# A minibinder against an SRPBCC family protein from Natrinema

A tyrosine on one helix of the target, an SRPBCC family protein from Natrinema, met aromatic side chains from both helices of a 68-residue minibinder. All structures and effects described here came from computation, and none was measured in the laboratory.

Target sequence: MTRHISETQVRHWLDDTAIRNVTPHTDEDTEFNFQVELSKLPVHVVKETEFGPIRIVGRSGFDTDRAQNLLRDDQRRSELLEYVGPMLAATPGFYTFLDEDGVSCQLREAETVQVEYRVYPDGASQQALMDGIMSIATSMRYVRNVVVAVAQSD

Starting binder: DERILRRELEYFLRKFDRFMREVRRRIARAGGGERRRLERLLRFGENFYESTKRELEAKIEKARREEQ

Computed backbone of the complex, before any changes:
């Protein structure tokens, strides 16, 4: 059996990096699901199948009334994307807009943007995990700041 | 804690310095509206860079003091 990345190994890597707020979640649909917190930014480290990748996932919200009003205006929505898009496109991994039901959608309908980086078994290491967590946290911080800045320029 | 915050700061500075250099290269080759959009992005990026650097440095110092 070829198992490259166990829950125990990932927990050891997280502990070794001095991340303090590691919260395991019991989830029957995953091999493991950890929530970690980096500078108050929750990042999820999830493996869904035994031989699948580790998914490092963050979500940044457009769920305030101010943010939703911004998204309804064609010009302001375009402005938001002009700031968010280039940074997220330059980041390893990918992003997806999600509606209030967590289903993939267009920015106009988005409640969140989900940013994700995957660590595949053949590239797995403590460094790869940490680079992914840092990348996701940075992207979340950036998106949050863009939303605030665009909203304030009203 | 201080150790992980320093790693976060180092990663951020490296990633955003690289990103902003790329934006500057694109500005040098762009004209008209595209150039103006990229210049606005660069100014936002520079402000975000400095603000985030200050925030993380403050958190690092706080963590350092709490370890005493």
């Amino acid at each position: 059996m070829t198992r490259h990345i166990s829950e125990t190994q990932v927990r050891h890597w997280l502990d070794d990096t001095a991340i303090r707020n590691v919260t395991p979640h019991t989830d029957e649909d995953t091999e493991f699901n950890f929530q970690v917190e980096l500078s108050k930014l929750p990042v999820h480290v999830v493996k869904e199948t035994e031989f699948g990748p580790i998914r490092i996932v963050g979500r940044s919200g457009f769920d305030t009334d101010r943010a939703q009003n911004l998204l309804r205006d064609d010009q302001r929505r375009s402005e938001l994307l002009e700031y968010v898009g280039p940074m997220l496109a330059a980041t390893p991994g990918f992003y997806t807009f999600l509606d209030e039901d967590g289903v993939s959608c267009q920015l106009r309908e988005a409640e969140t943007v989900q940013v994700e980086y995957r660590v595949y078994p053949d590239g797995a290491s403590q460094q790869a995990l940490m680079d992914g967590i840092m990348s996701i946290a940075t992207s979340m911080r950036y998106v949050r700041n863009v939303v605030v800045a665009v909203a304030q320029s009203d | 804690d201080e150790r992980i915050l320093r790693r976060e700061l180092e990663y951020f500075l490296r990633k955003f310095d690289r990103f902003m250099r790329e934006v500057r290269r694109r500005i040098a080759r762009a004209g008209g509206g595209e150039r103006r959009r990229l210049e606005r992005l660069l100014r936002f990026g520079e402000n975000f860079y400095e603000s985030t650097k200050r925030e993380l440095e403050a958190k690092i110092e706080k963590a350092r003091r709490e370890e005493q």

That tyrosine, Y142, lay in a largely nonpolar target patch with Y83, P86, M87 and A90. Binder F16 and F19 reached the patch from helix 1, and L41, F44 and F48 from helix 2. The early turns of helix 1 faced a more mixed surface around target M134. Each design was made from, and compared with, the best one so far, called the parent sequence.

## The patch around target P86 and Y142

Swapping L to S at position 41 greatly reduced predicted binding. The leucine had rested against target Y83 and P86, whereas serine formed a hydrogen bond to the Y83 backbone, and binder R7 also lost touch with target M130. The new bond was apparently a poor exchange for nonpolar packing.

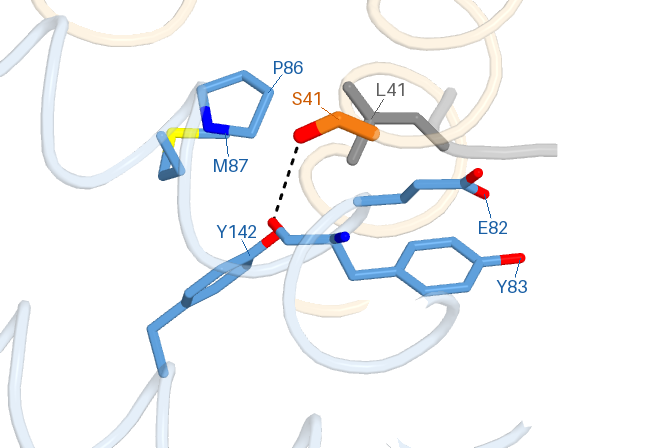
L to S at position 41 beside target Y83 and P86, with the old side chain gray, the new one orange and target residues blue. The close-ups each come from a single predicted structure, whose polar contacts are dashed; only those that persist from model to model count as bonds in the text.

The design with F to E at position 19 ranked far lower. Phenylalanine had covered target P86, M87 and A90, but glutamate only grazed A90. A carboxylate is costly to strip of water, and this surface probably offered little in return.

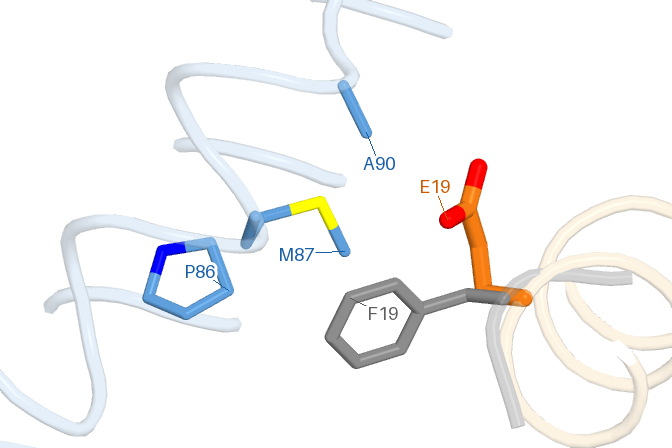
F to E at position 19, with target P86, M87 and A90.

Two swaps together, R to F at position 7 and F to T at position 44, were predicted to make binding much worse. In the parent sequence, R7 touched target M130, while F44 spanned target Y83, Y142, N145, V146 and A149. Neither replacement could be placed reliably, and their effects could not be separated.

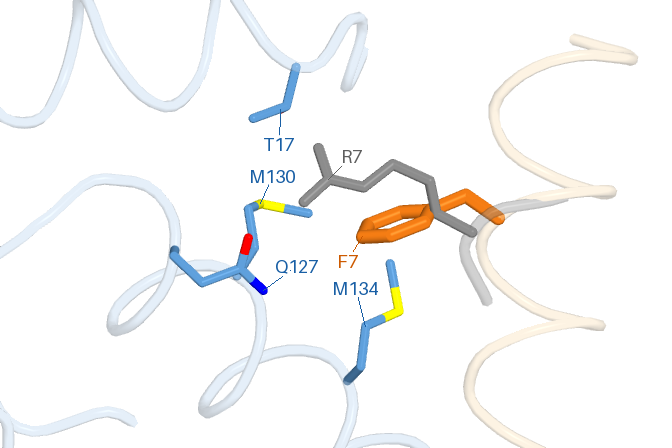
R to F at position 7, near target Q127, M130 and M134.

With F to L at position 48, the design ranked lower. Leucine retained the ring's contacts with target Y142 and N145 but missed R141, and binder F44 and E8 lost their packing against target Y142 and L38, respectively. New hydrogen bonds from binder K15 and T52 seemingly did not make up for the reduced coverage.

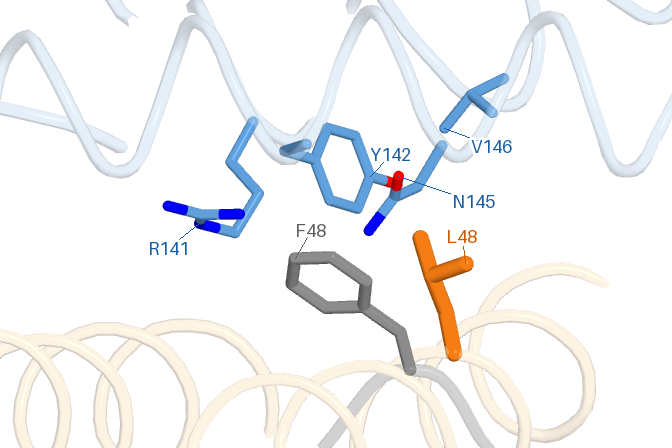
F to L at position 48, facing target R141, Y142 and N145.

Changing F to Y at position 16 sharply reduced predicted binding. Phenylalanine had nestled among target M87, T138 and Y142, yet tyrosine held no lasting contact. The added hydroxyl may have found neither room nor a polar partner there.

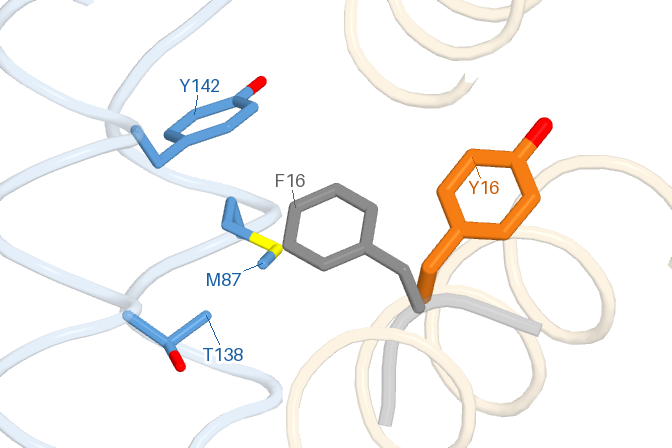
F to Y at position 16, among target M87, T138 and Y142.

## Around target M134 and the adjoining patch

The swap of E to Q at position 8 gave a design predicted to bind worse. Glutamate had formed a salt bridge with target R141 and a hydrogen bond with S39. Glutamine kept the contact with target L38 and added M134 but made neither polar link, suggesting that the negative charge mattered.

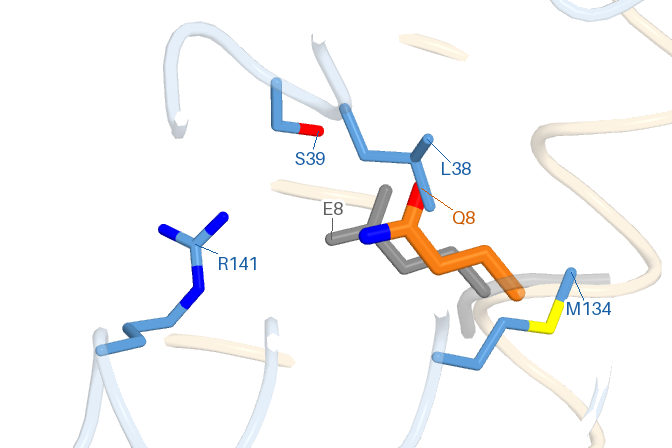
E to Q at position 8, with target L38, S39, M134 and R141.

A design carrying L to E at position 41 ranked far below the parent sequence. Leucine's fit against target Y83 and P86 gave way to an uncertain placement. Taken with the serine result, this implied a need for a nonpolar side chain.

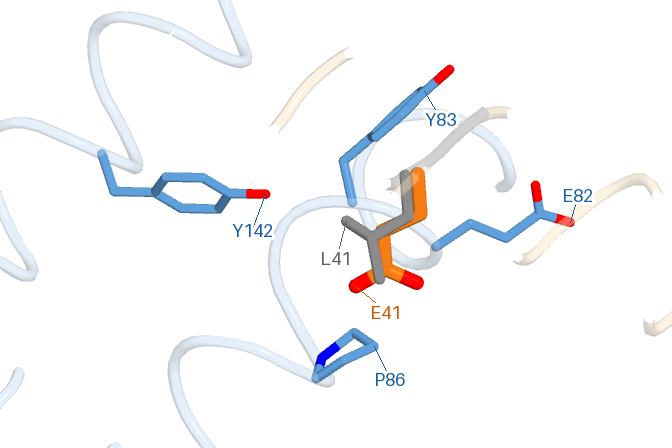
L to E at position 41, near target E82, Y83 and P86.

Swapping Y to W at position 11 reduced predicted binding. Tyrosine had lain against target M134 and S135, hydrogen bonding to the latter, while tryptophan kept only M134. Binder F12 gained contact with target T138, but R7 left target M130. The bulkier ring may have suited this partly polar spot less well.

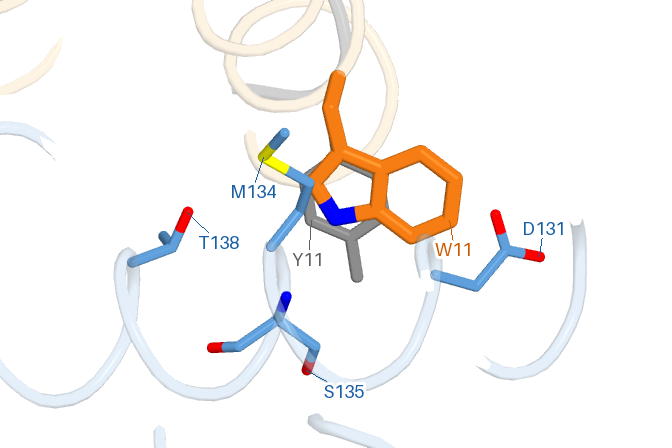
Y to W at position 11, beside target M134, S135 and T138.

At the same site, Y to E at position 11 ranked much lower than the parent sequence. Glutamate still touched target M134 and S135, but it lost the hydrogen bond and brought its charge close to target D131. Repulsion between the acids plausibly added to the cost, despite new hydrogen bonds from binder K15 to target S135 and S139.

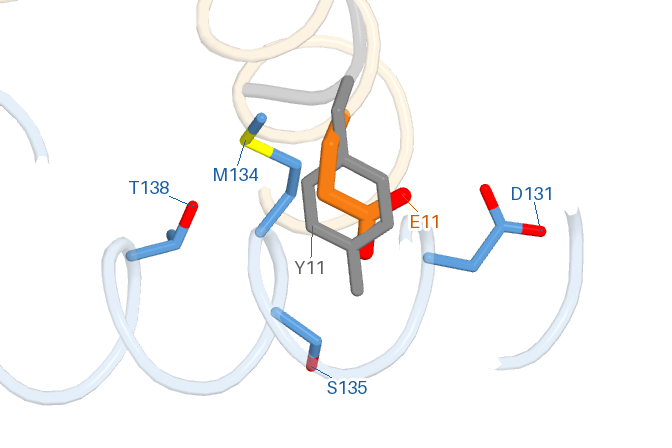
Y to E at position 11, with target D131, M134 and S135.

Pairing F to L at position 16 with F to Q at position 19 greatly reduced predicted binding. The rings had jointly covered target P86, M87, A90, T138 and Y142, and their replacements had no dependable modelled position. Loss of aromatic surface was a likely cause, though each swap's share remained unknown.

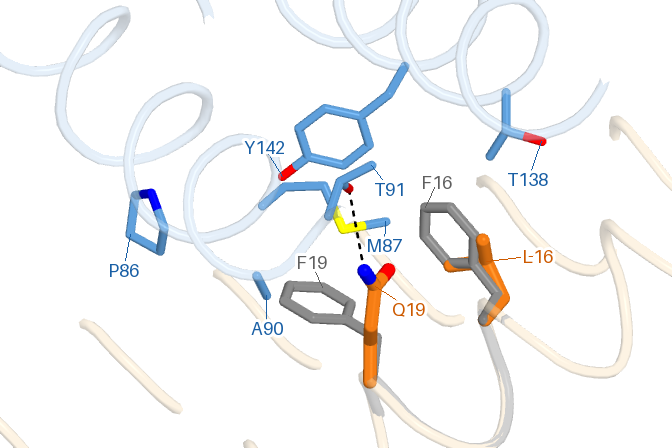
F to L at position 16 and F to Q at position 19, with target P86, M87, A90, T138 and Y142.

## The T91 loop and the surface from Y83 to A149

After a swap of K to H at position 15, predicted binding was essentially unchanged. Lysine had touched target T91 and hydrogen bonded to it, whereas histidine made no persistent contact. Those lysine interactions therefore seemed to contribute little, and the parent sequence was retained.

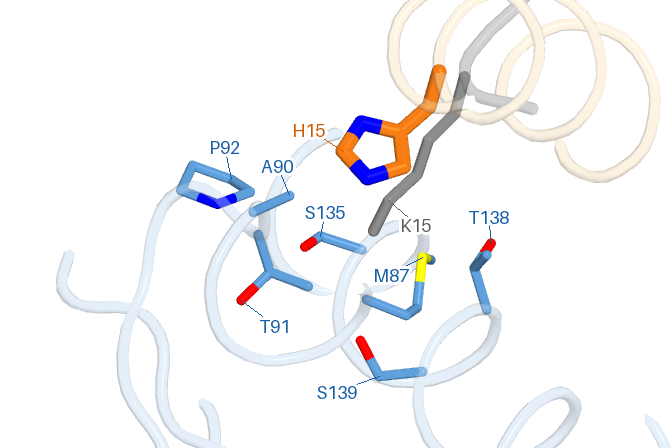
K to H at position 15, near target M87, A90 and T91.

The design with F to V at position 44 was predicted to bind worse. Of the target surface that the ring had covered, valine reached only Y83, giving up Y142, N145, V146 and A149. Binder R40 also came to lie against Y83, but valine was presumably too short to bridge the site.

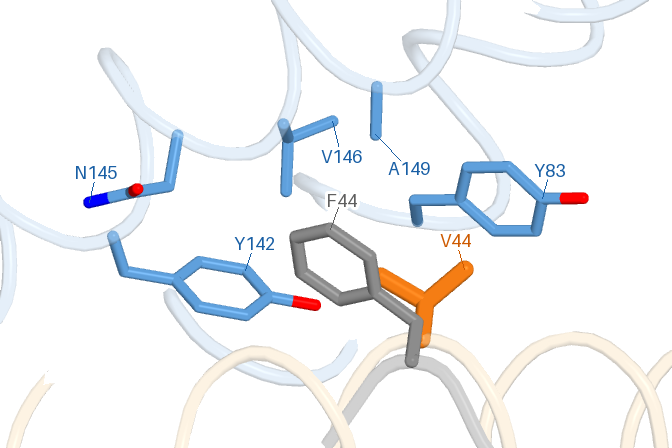
F to V at position 44, with target Y83, Y142, N145, V146 and A149.

Combining R to K at position 37 with F to L at position 44 lowered the ranking. Lysine kept arginine's contact with target E82 and added a salt bridge, while leucine preserved the ring's partners except target N145. Binder R3 also gained a hydrogen bond to the target D16 backbone. These contacts did not readily explain the decline.

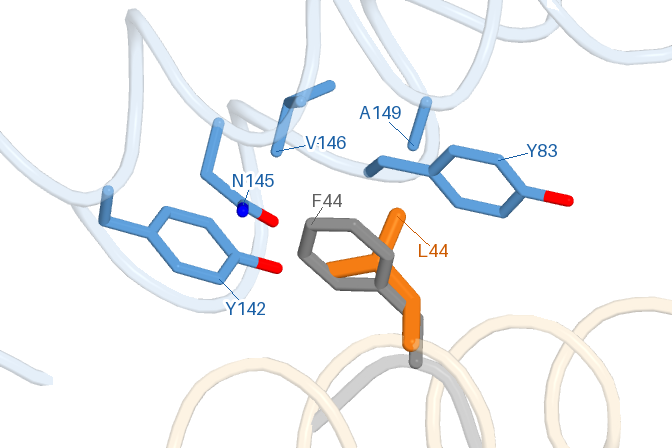
F to L at position 44, facing target Y83, Y142, N145 and V146.

When F to Y at position 16 was joined by L to K at position 56, the design ranked far lower. L56 had only brushed target S39 and R141, and neither new residue could be located with confidence. The tyrosine swap had already been costly alone, so it could have accounted for the result without any effect of lysine.

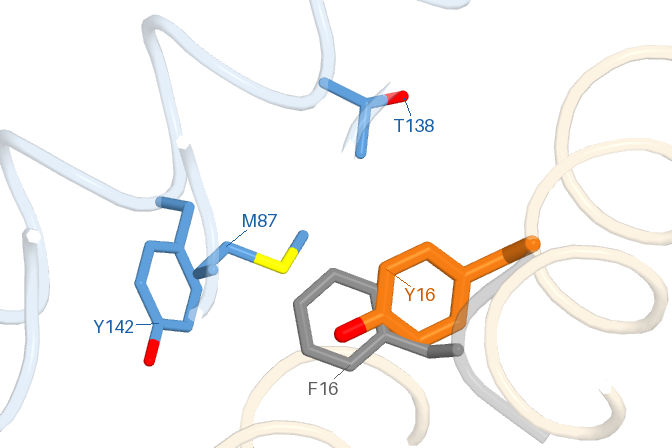
F to Y at position 16, shown with target M87, T138 and Y142.

## Target Q127, D131 and the margins of the patch

A design combining R to Y at position 7 and R to K at position 18 ranked higher. Where R7 had touched only target M130, tyrosine lay against M130 and M134 and hydrogen bonded to Q127 and D131. A ring tipped with a hydroxyl appeared well matched to methionines bordered by polar groups. Position 18 had no stable target contact before or after, which pointed toward the tyrosine, although neither swap was tested alone. Both entered the parent sequence.

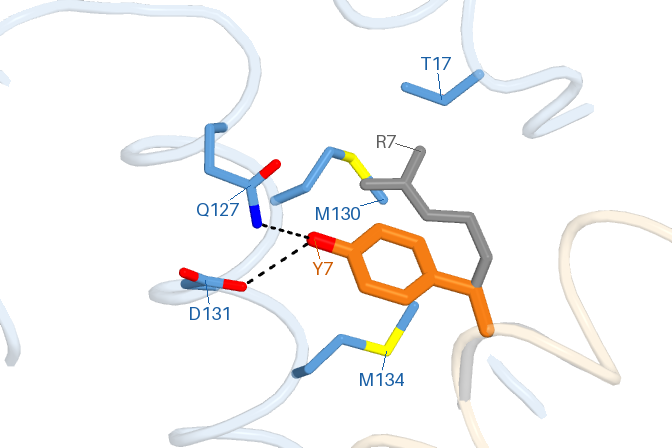
R to Y at position 7, with target Q127, M130, D131 and M134.

Swapping F to H at position 44 strongly reduced predicted binding. Histidine hydrogen bonded to target N145 and still touched V146, but lost Y83, Y142 and A149. Nearby, binder R40 traded a salt bridge with target E82 for one with E79. The smaller, more polar ring probably covered this hydrophobic surface poorly.

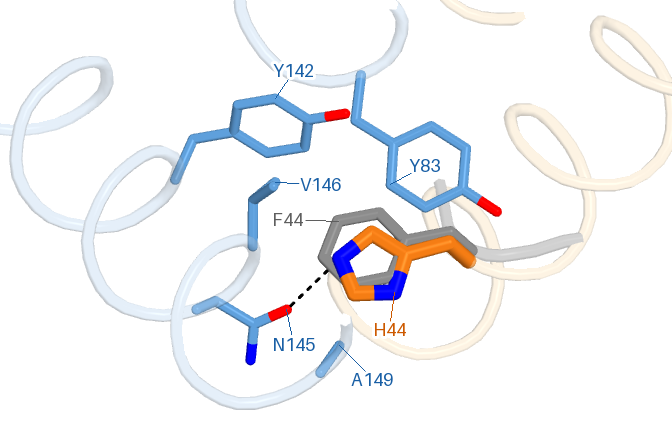
F to H at position 44, among target Y83, Y142, N145, V146 and A149.

With K to F at position 15, the design was predicted to bind better. Lysine in the parent sequence touched only target T91, while phenylalanine reached M87 and A90 as well. It seemed to extend the nonpolar face formed by binder F16 and F19, as histidine had not. The swap was carried forward.

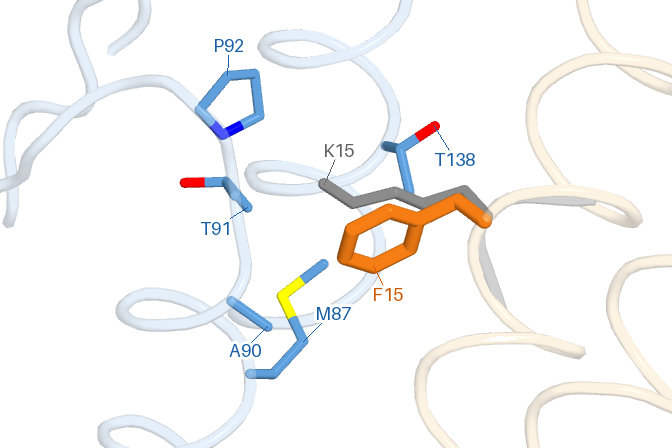
K to F at position 15, beside target M87, A90 and T91.

Together, R to E at position 3 and F to Y at position 44 left the ranking about the same. Glutamate lost arginine's hydrogen bond to the target D16 backbone and scarcely reached A18. Tyrosine preserved the ring's packing and added hydrogen bonds to the backbone of target N145 and V146. The swaps may have been individually neutral or may have offset each other, and neither was kept.

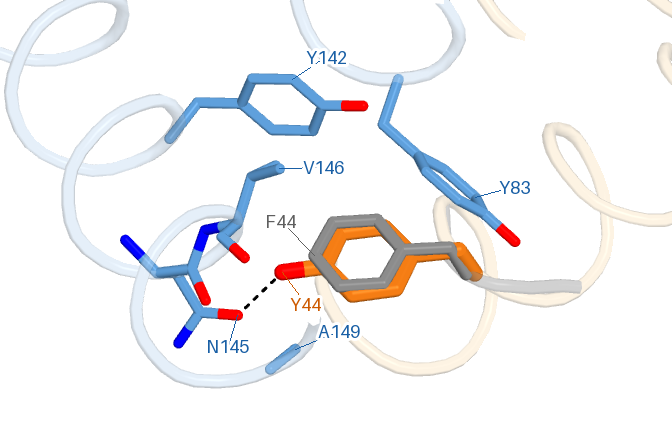
F to Y at position 44, with target Y83, Y142, N145 and V146.

Changing G to V at position 45 improved predicted binding. Glycine had made no consistent contact, whereas valine pressed against target Y142. Its compact nonpolar side chain probably filled unused space beside binder F44 and F48, and the swap was retained.

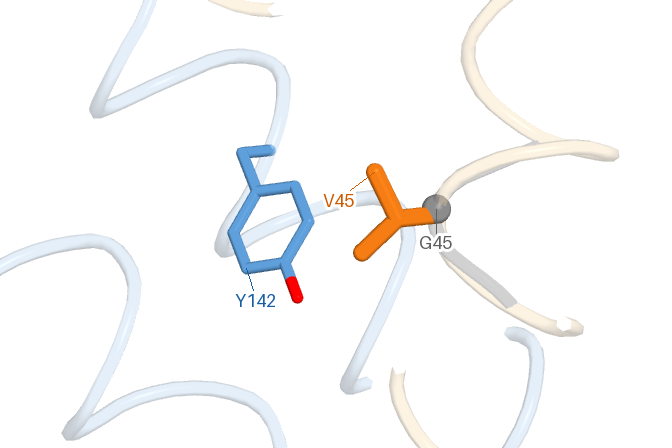
G to V at position 45, next to target Y142.

## The interface as a whole

The best design carried R to Y at position 7, K to F at position 15, R to K at position 18 and G to V at position 45. It ranked far higher than the starting binder, and its interface was modelled with confidence.

Final binder: DERILRYELEYFLRFFDKFMREVRRRIARAGGGERRRLERLLRFVENFYESTKRELEAKIEKARREEQ

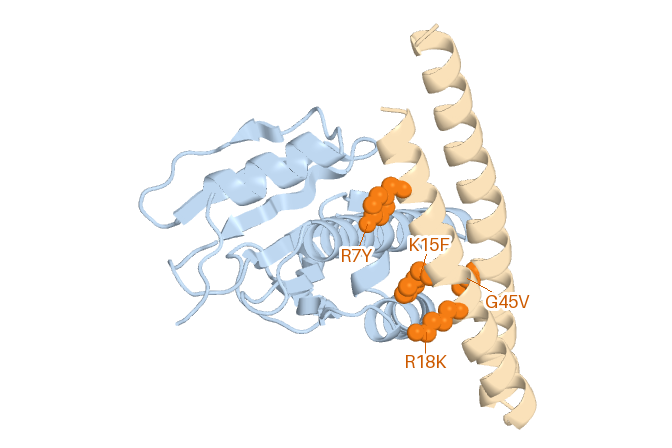
The final complex, with the target pale blue, the binder pale orange and side chains that differ from the start as orange spheres.

The predictions favored broad nonpolar coverage of the target patch around Y83, M87 and Y142: phenylalanine at binder positions 15, 16, 19 and 48, leucine at 41 and valine at 45. Position 44 called for a large aromatic ring, with phenylalanine retained and tyrosine tolerated in a paired swap. Around target M134, they favored side chains matched to polar neighbours, namely tyrosines at binder positions 7 and 11 and a glutamate at 8 facing target R141.

The same predictions argued against polar or acidic replacements at binder positions 19 and 41, smaller side chains at 44 and 48, an added hydroxyl at 16, loss of the charge at 8, and tryptophan or an acid at 11. Across the nonpolar patch, they favored preserving close packing over trading it for new hydrogen bonds.